# Designing a minibinder for a Wzt C-terminal domain-containing protein

The target is a bacterial protein that contains a Wzt C-terminal domain.

Target sequence: MASSVSKETKQSKDLKLELLYTLFCDDVRLEVGNKLSLMGVFQNIMVQQLPVSLIKFAVVNHWQGEGEYLSEVRILTPDRKLPVVVSQPTRFEIASRGFADNISFFVNVTFPSAGEYWVQTLINSNLFDEQPLTITDGRESPPMGSSDVVH

The site combines strand residues (R74, L76, V84 to V86 and V107 to T110) with loop residues (T77, D79 to P83 and P112). The binder has 65 residues and faces this surface with its second and third helices.

Starting binder: DLEEAIIAFEIQLQKLAAEGRDEELFEAARAVLRFLYKELGEEEAIEIFSQIVSVVLEAIRERRR

Folding the sequences together gives this model.
């Protein structure tokens, strides 16, 4: 289930633009007919050491609306004080009541600690949406499935 | 040169963090990344920026011990 709505801001109310979903995935391929294949969709990542560098991943925003917009995606540290990465701004246009996909690829991003990082999508330089990306230290968490295979 | 700029960025960001100037810290960090994008390819800029952020966060953590 994708969330298209975060805490309402004044500028998001004034736009003919709706975010239908934001997803994180390992890769995106453009298929024939302007269709997307999203490979390796995730919401959290369990790692065996920190700091960790993710070689490649994508943030996919799916929009409906109309108009011309400037988009930026950034990932903040859990305390929101520093960006881990900020995408280059991307201009996109949606024909009346149409759809658009923005794909932001990030390579070699280092996550210095475990926690809930904040993936923010900005439209015209204002925060439009925020989603958590959780990095979990696998050395401090039980294995997935709660198995007791350890002696 | 670029190496000297990176060291200066790290010092600047650490100072802003130590002084609790959070909005200025964020804006300065974003400006550093924009600079790196202009000087380097996207992949290299992100890699170097991530290392700068890691250094700053570790320095902040050590001061709070």

All structures and changes in binding described here come from computation, not experiment. Each variant is compared with the baseline, the best design up to that point. Substitutions are always in the binder.

## Along the two contact helices

What does I46Q/R64E do to the starting design? Predicted binding is much stronger. In helix 3, I46 rests on the target's V85 and V109; glutamine keeps both, reaches N108 and hydrogen-bonds to the V84 backbone. Position 64 trades a like charge near the target's K81 for a salt bridge. Either could account for the gain, and both enter the baseline.

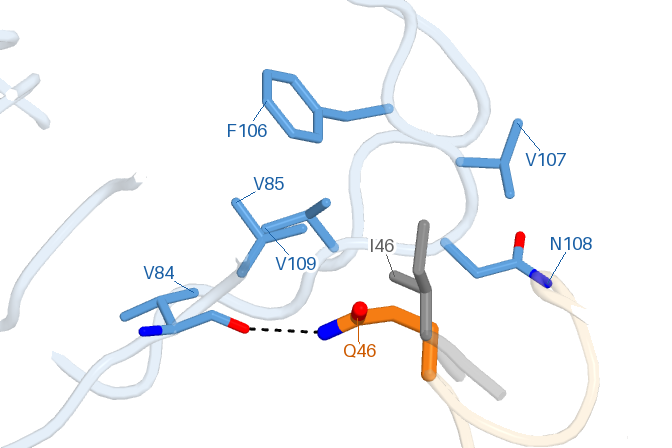
I46Q beside the target's V84, V85, N108 and V109, with the old side chain gray, the new one orange and target residues blue. These views use one predicted model apiece and draw its polar contacts as dashes; the text goes by what most predictions agree on, which may be fewer bonds.

How does Y37W/I60M compare? The modelled interaction gets weaker. Y37 in helix 2 hydrogen-bonds to the target's V86 backbone, whereas tryptophan, lacking the hydroxyl, only leans on Q88. M60 touches the target's K81 as isoleucine does, but the binder's E64 loses its salt bridge there. Both lost polar contacts may matter.

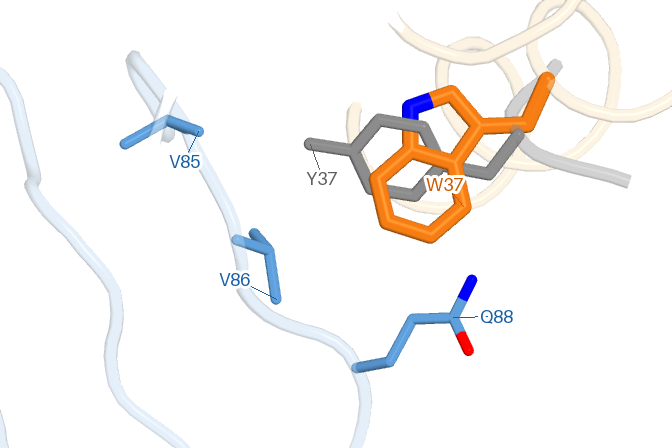
Y37W with the target's V85, V86 and Q88.

What happens with F26N/E64D? This is expected to be a much weaker binder. F26 in helix 2 nestles among the target's R74, L76, L82 and P83, and the small, polar asparagine retains only R74. The shorter D64 no longer reaches K81, so hydrophobic contact and a charge pair disappear together.

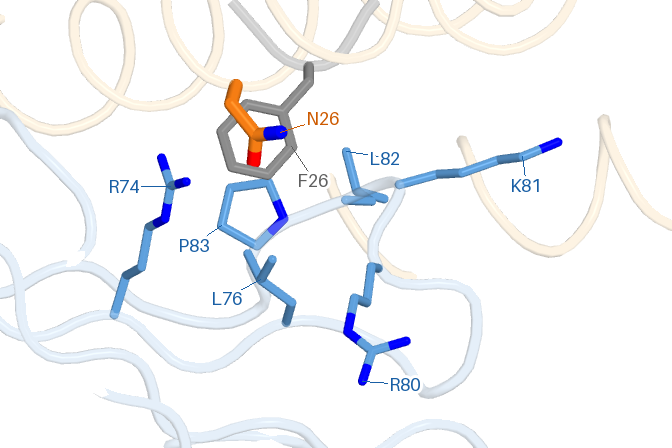
F26N among the target's R74, L76, L82 and P83.

And F26E/I60M? Predicted binding is much weaker, and the binder cannot be placed reliably on the target. With no new contacts to interpret, one can only infer that a carboxylate suits the largely nonpolar surroundings of F26 poorly. M60 may also contribute.

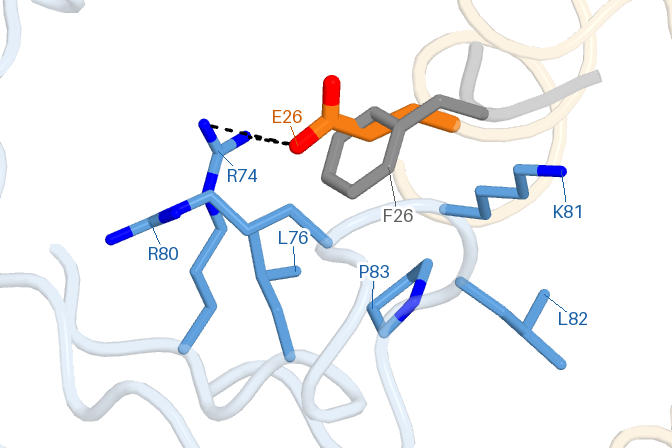
F26E with the target's R74, L76, L82 and P83.

## Around the K81–P83 loop

What comes of L57I/I60L, two isomer swaps in helix 3? The pair is expected to hurt. I57 keeps leucine's contacts with the target's L82 and P112 but misses T77, and L60 gives up isoleucine's contact with K81. Size and hydrophobicity are unchanged, which suggests that branching matters here.

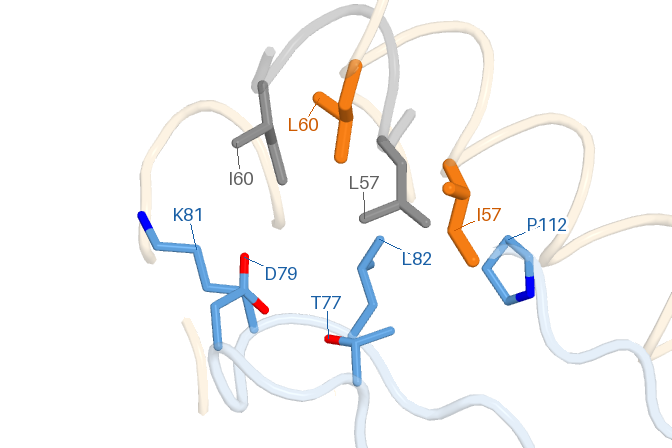
L57I/I60L near the target's T77, K81, L82 and P112.

What about L13M, in helix 1? The modelled interaction weakens. Leucine has no lasting contact with the target, and methionine just grazes its L82. The contacts do not explain the decline.

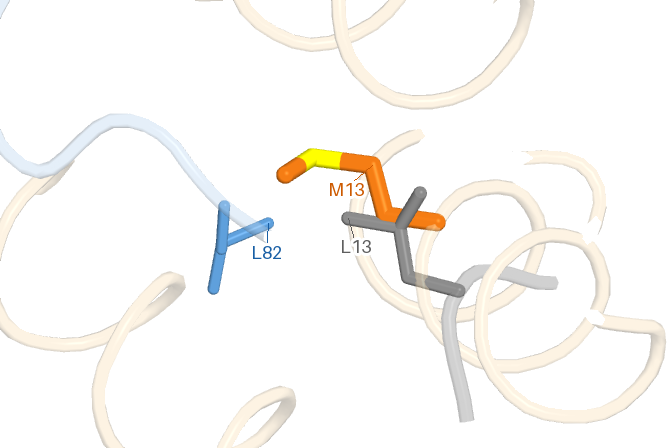
L13M and the target's L82.

How does F26H/V53T fare? It is expected to bind far more weakly. Histidine hydrogen-bonds to the target's R74 and the R80 backbone but loses phenylalanine's contacts with L76, L82 and P83. In helix 3, T53 skims the loop as lightly as valine does. The new hydrogen bonds apparently fail to replace the hydrophobic contact, though threonine may add to the cost.

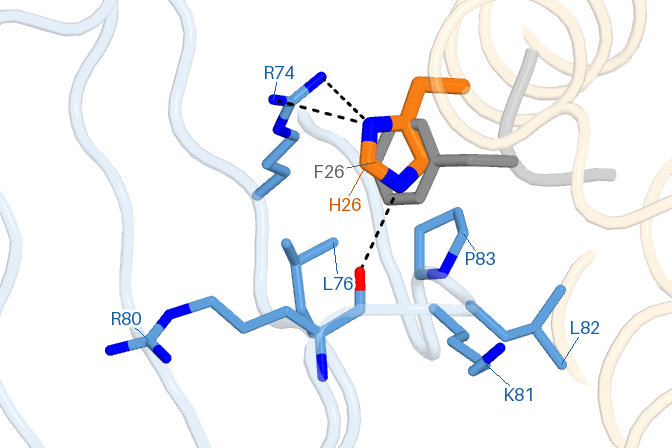
F26H with the target's R74, L76, R80, L82 and P83.

What is the effect of R30I, in helix 2? Predicted binding becomes much stronger. Arginine forms a salt bridge with the target's E72 but also sits near the positive R74. Isoleucine drops both interactions and lies against P83. Relief from repulsion and added nonpolar contact probably outweigh the lost bridge, and the gain comes even though the binder's Q46 loses its hydrogen bond to V84. R30I is carried forward.

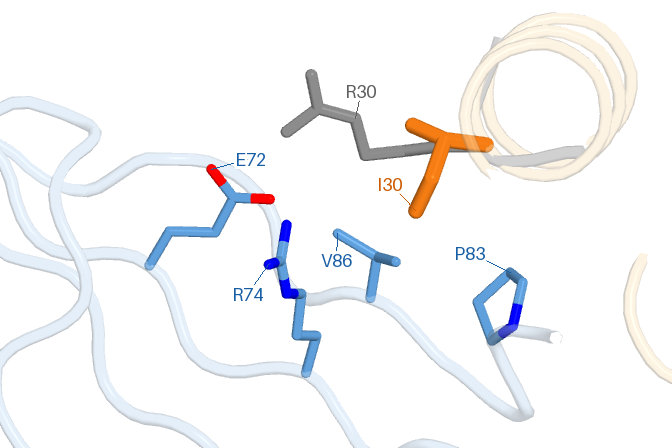
R30I with the target's E72, R74, P83 and V86.

## The strands and the neighboring loop

Where does S50D/V53A leave the design? It is expected to be a weaker binder. In helix 3, serine's contact with the target's T110 becomes a hydrogen bond from aspartate. V53 brushes the target's L82, P83 and P112, while alanine brushes only L82. The new bond may not repay the cost of stripping water from a charge, or the smaller residue may leave a gap.

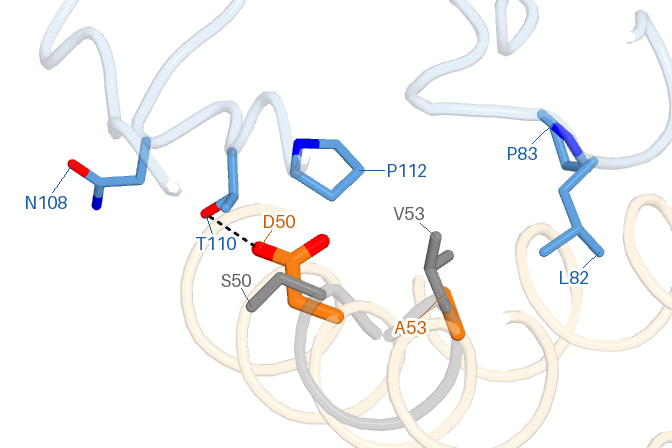
S50D/V53A near the target's L82, P83, T110 and P112.

What follows from F26D/E42V? The modelled interaction gets much weaker. Aspartate forms a salt bridge with the target's R74 but leaves L76, L82 and P83. In helix 3, position 42 exchanges its contact with the target's V107 for a glancing one with Q88. A charge pair seems a poor substitute for the ring, although the two effects cannot be separated.

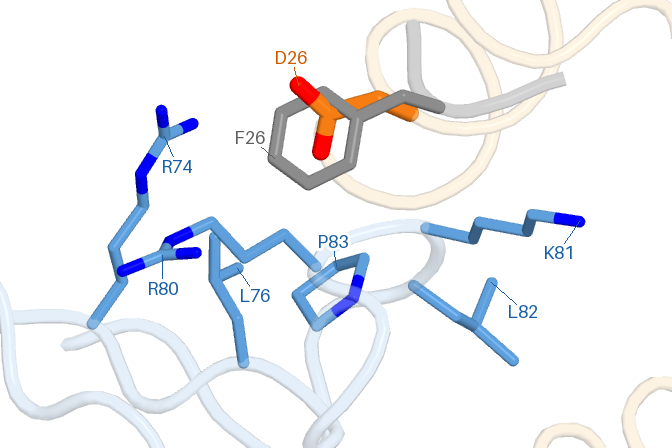
F26D with the target's R74, L76, L82 and P83.

What does Q46R do alone? It is expected to hurt a great deal. Glutamine touches the target's V85 and N108; arginine keeps V85, loses N108 and hydrogen-bonds to the V107 backbone. The binder's E42 also parts from V107. A long, charged side chain may fit badly between these strands, though the contacts only partly explain so large a drop.

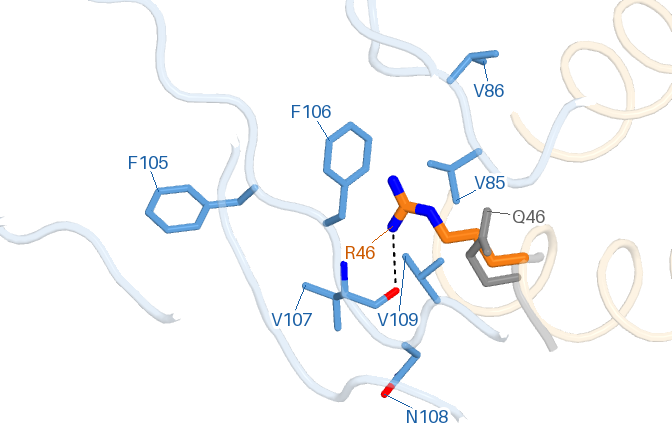
Q46R beside the target's V85, V107 and N108.

How does the interface respond to L33N/V53L? Predicted binding is weaker, and the binder shifts on the target. L33 in helix 2 covers the target's V85 and V86, but asparagine keeps only V86. The larger L53 presses on L82 and V84, where valine makes only light contact with the loop. Lost hydrophobic cover or added bulk could each cause the shift.

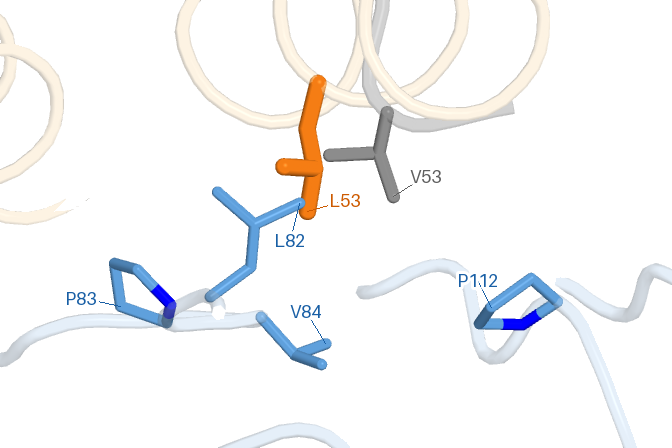
V53L with the target's L82, P83, V84 and P112.

What about F26V/F49S, which replaces two aromatic rings? The result is expected to be a far weaker binder. V26 touches the target's L76 and K81 but loses R74, L82 and P83. F49 in helix 3 rests on P83, and serine makes no lasting contact. Both rings thus leave the proline, suggesting that side-chain size matters here along with hydrophobicity.

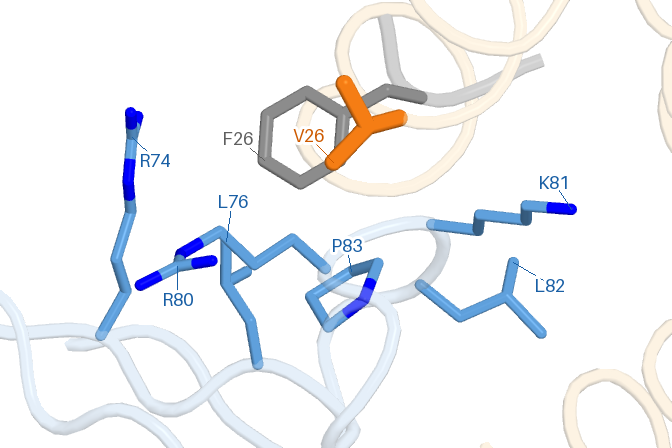
F26V with the target's L76, K81, L82 and P83.

## The center and edges of the interface

What does R34L/Q51G bring? The modelled interaction gets stronger. In helix 2, position 34 gives up a salt bridge with the target's E72, and leucine makes no lasting contact in its place. Position 51 in helix 3 stays clear of the target before and after. The binder's Q46 regains its hydrogen bond to the V84 backbone, but the contacts offer no firm explanation. Both substitutions join the baseline.

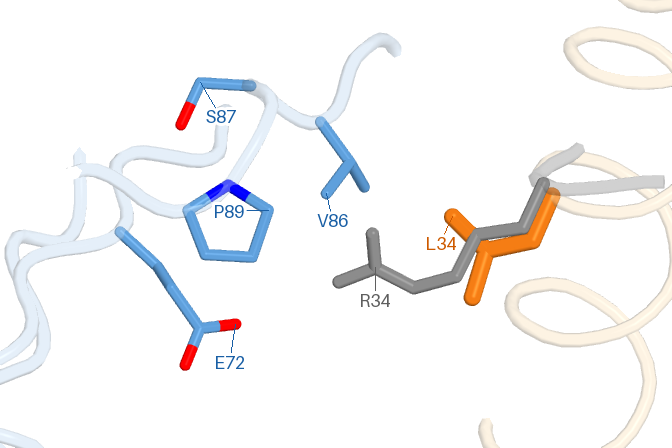
R34L near the target's E72, V86, S87 and P89.

How does L25I/R63Q turn out? Predicted binding weakens. In helix 2, isoleucine touches the target's L82 just as leucine does, while Q63 in helix 3 removes a like charge near K81, which looks favorable on paper. The binder's Q46 loses its bond to V84. Isoleucine's branching might disturb the fit, but the cause is unclear.

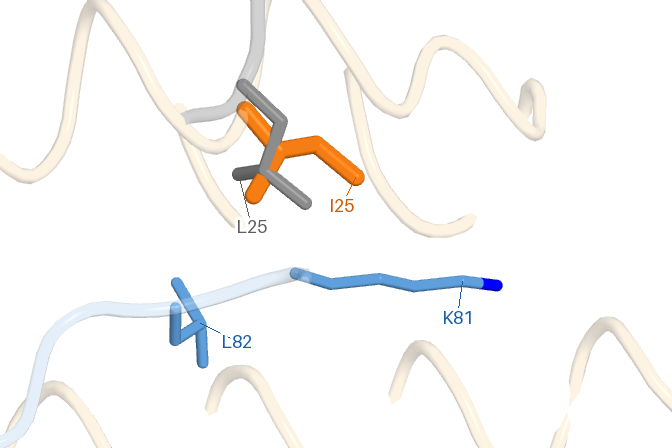
L25I beside the target's K81 and L82.

And A29N/I30A, at adjacent positions in helix 2? The pair is expected to hurt severely, and no dependable bound arrangement emerges. In the baseline, both residues lie against the target's P83. Asparagine may crowd a space suited to alanine, while alanine at 30 would remove most of isoleucine's nonpolar surface.

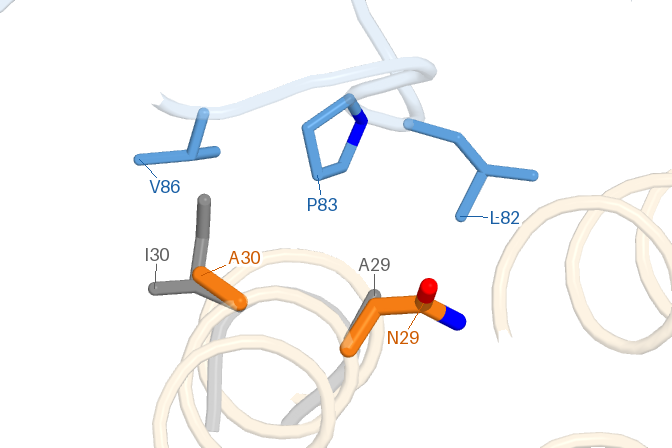
A29N/I30A with the target's L82, P83 and V86.

What is the result of E42P? Predicted binding is essentially unchanged, so the baseline stays. Proline touches the target's V107 as glutamate does, suggesting that this contact needs no charge. Lying near the start of helix 3 may make proline tolerable.

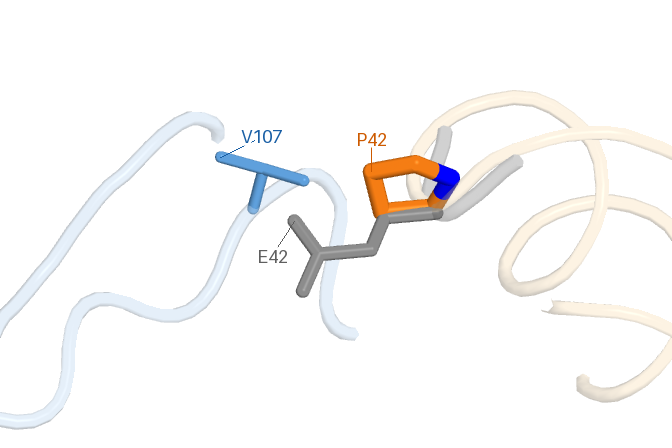
E42P next to the target's V107.

What does D1S do at the binder's N-terminus? The modelled interaction stays about the same. Neither aspartate nor serine makes lasting contact with the target, so little effect is unsurprising. D1 is retained.

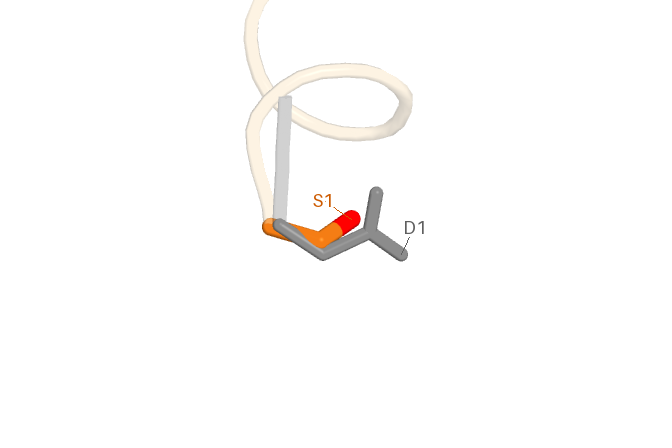
D1S, with no target residue close enough to be drawn.

How does D22W/V56M compare? It is expected to be a much weaker binder, and its position on the target is uncertain. In the baseline, D22 in helix 2 forms a salt bridge with the target's K81, and V56 in helix 3 touches L82. Tryptophan cannot make that bridge, and either larger side chain might crowd the loop.

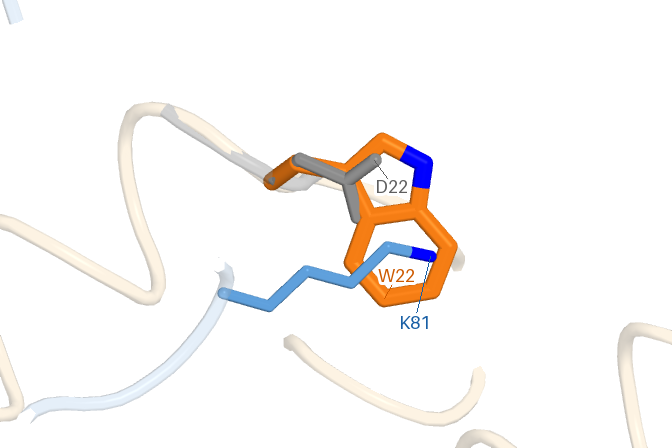
D22W near the target's K81, with the variant laid onto the earlier design's pose.

## What this target wants from a binder

The best design overall carries R30I/R34L/I46Q/Q51G/R64E. Its predicted binding is much stronger than that of the starting design, and its interface is modelled with confidence.

Final binder: DLEEAIIAFEIQLQKLAAEGRDEELFEAAIAVLLFLYKELGEEEAQEIFSGIVSVVLEAIRERER

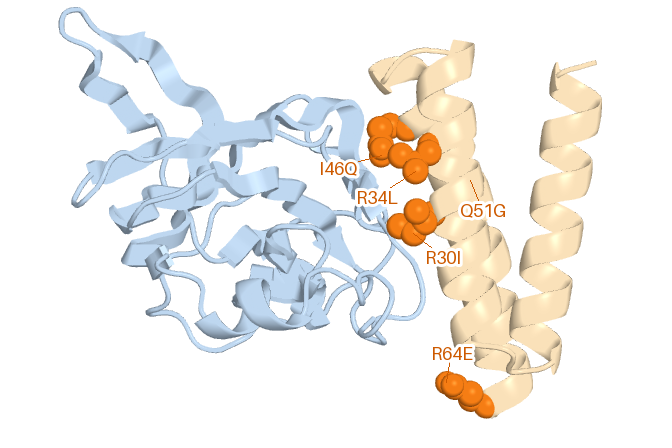
The whole final complex, with the target pale blue, the binder pale orange and the side chains that differ from the start as orange spheres.

The predictions favor a close, nonpolar fit around the target's L82 and P83, supplied by the binder's L25, F26, A29, I30, F49, V56 and L57. Position 26 appears to need a large hydrophobic ring: every variant that replaces it is predicted to bind much more weakly, although each carries another substitution too. At 30, isoleucine is clearly favored over arginine.

Along the target's strands, the models favor hydrophobic L33 over V85 and V86, with Y37 and the neutral Q46 offering hydrogen bonds to the backbone. Beside the target's K81, they favor acidic D22 and E64, together with the contact from I60. Salt bridges to the target's E72 appear dispensable, and the binder's positions 1 and 42 show some tolerance.

The predictions argue against arginine at 30 or 46, against shrinking the side chains that cover P83, and against trading hydrophobic contact for an extra hydrogen bond or salt bridge.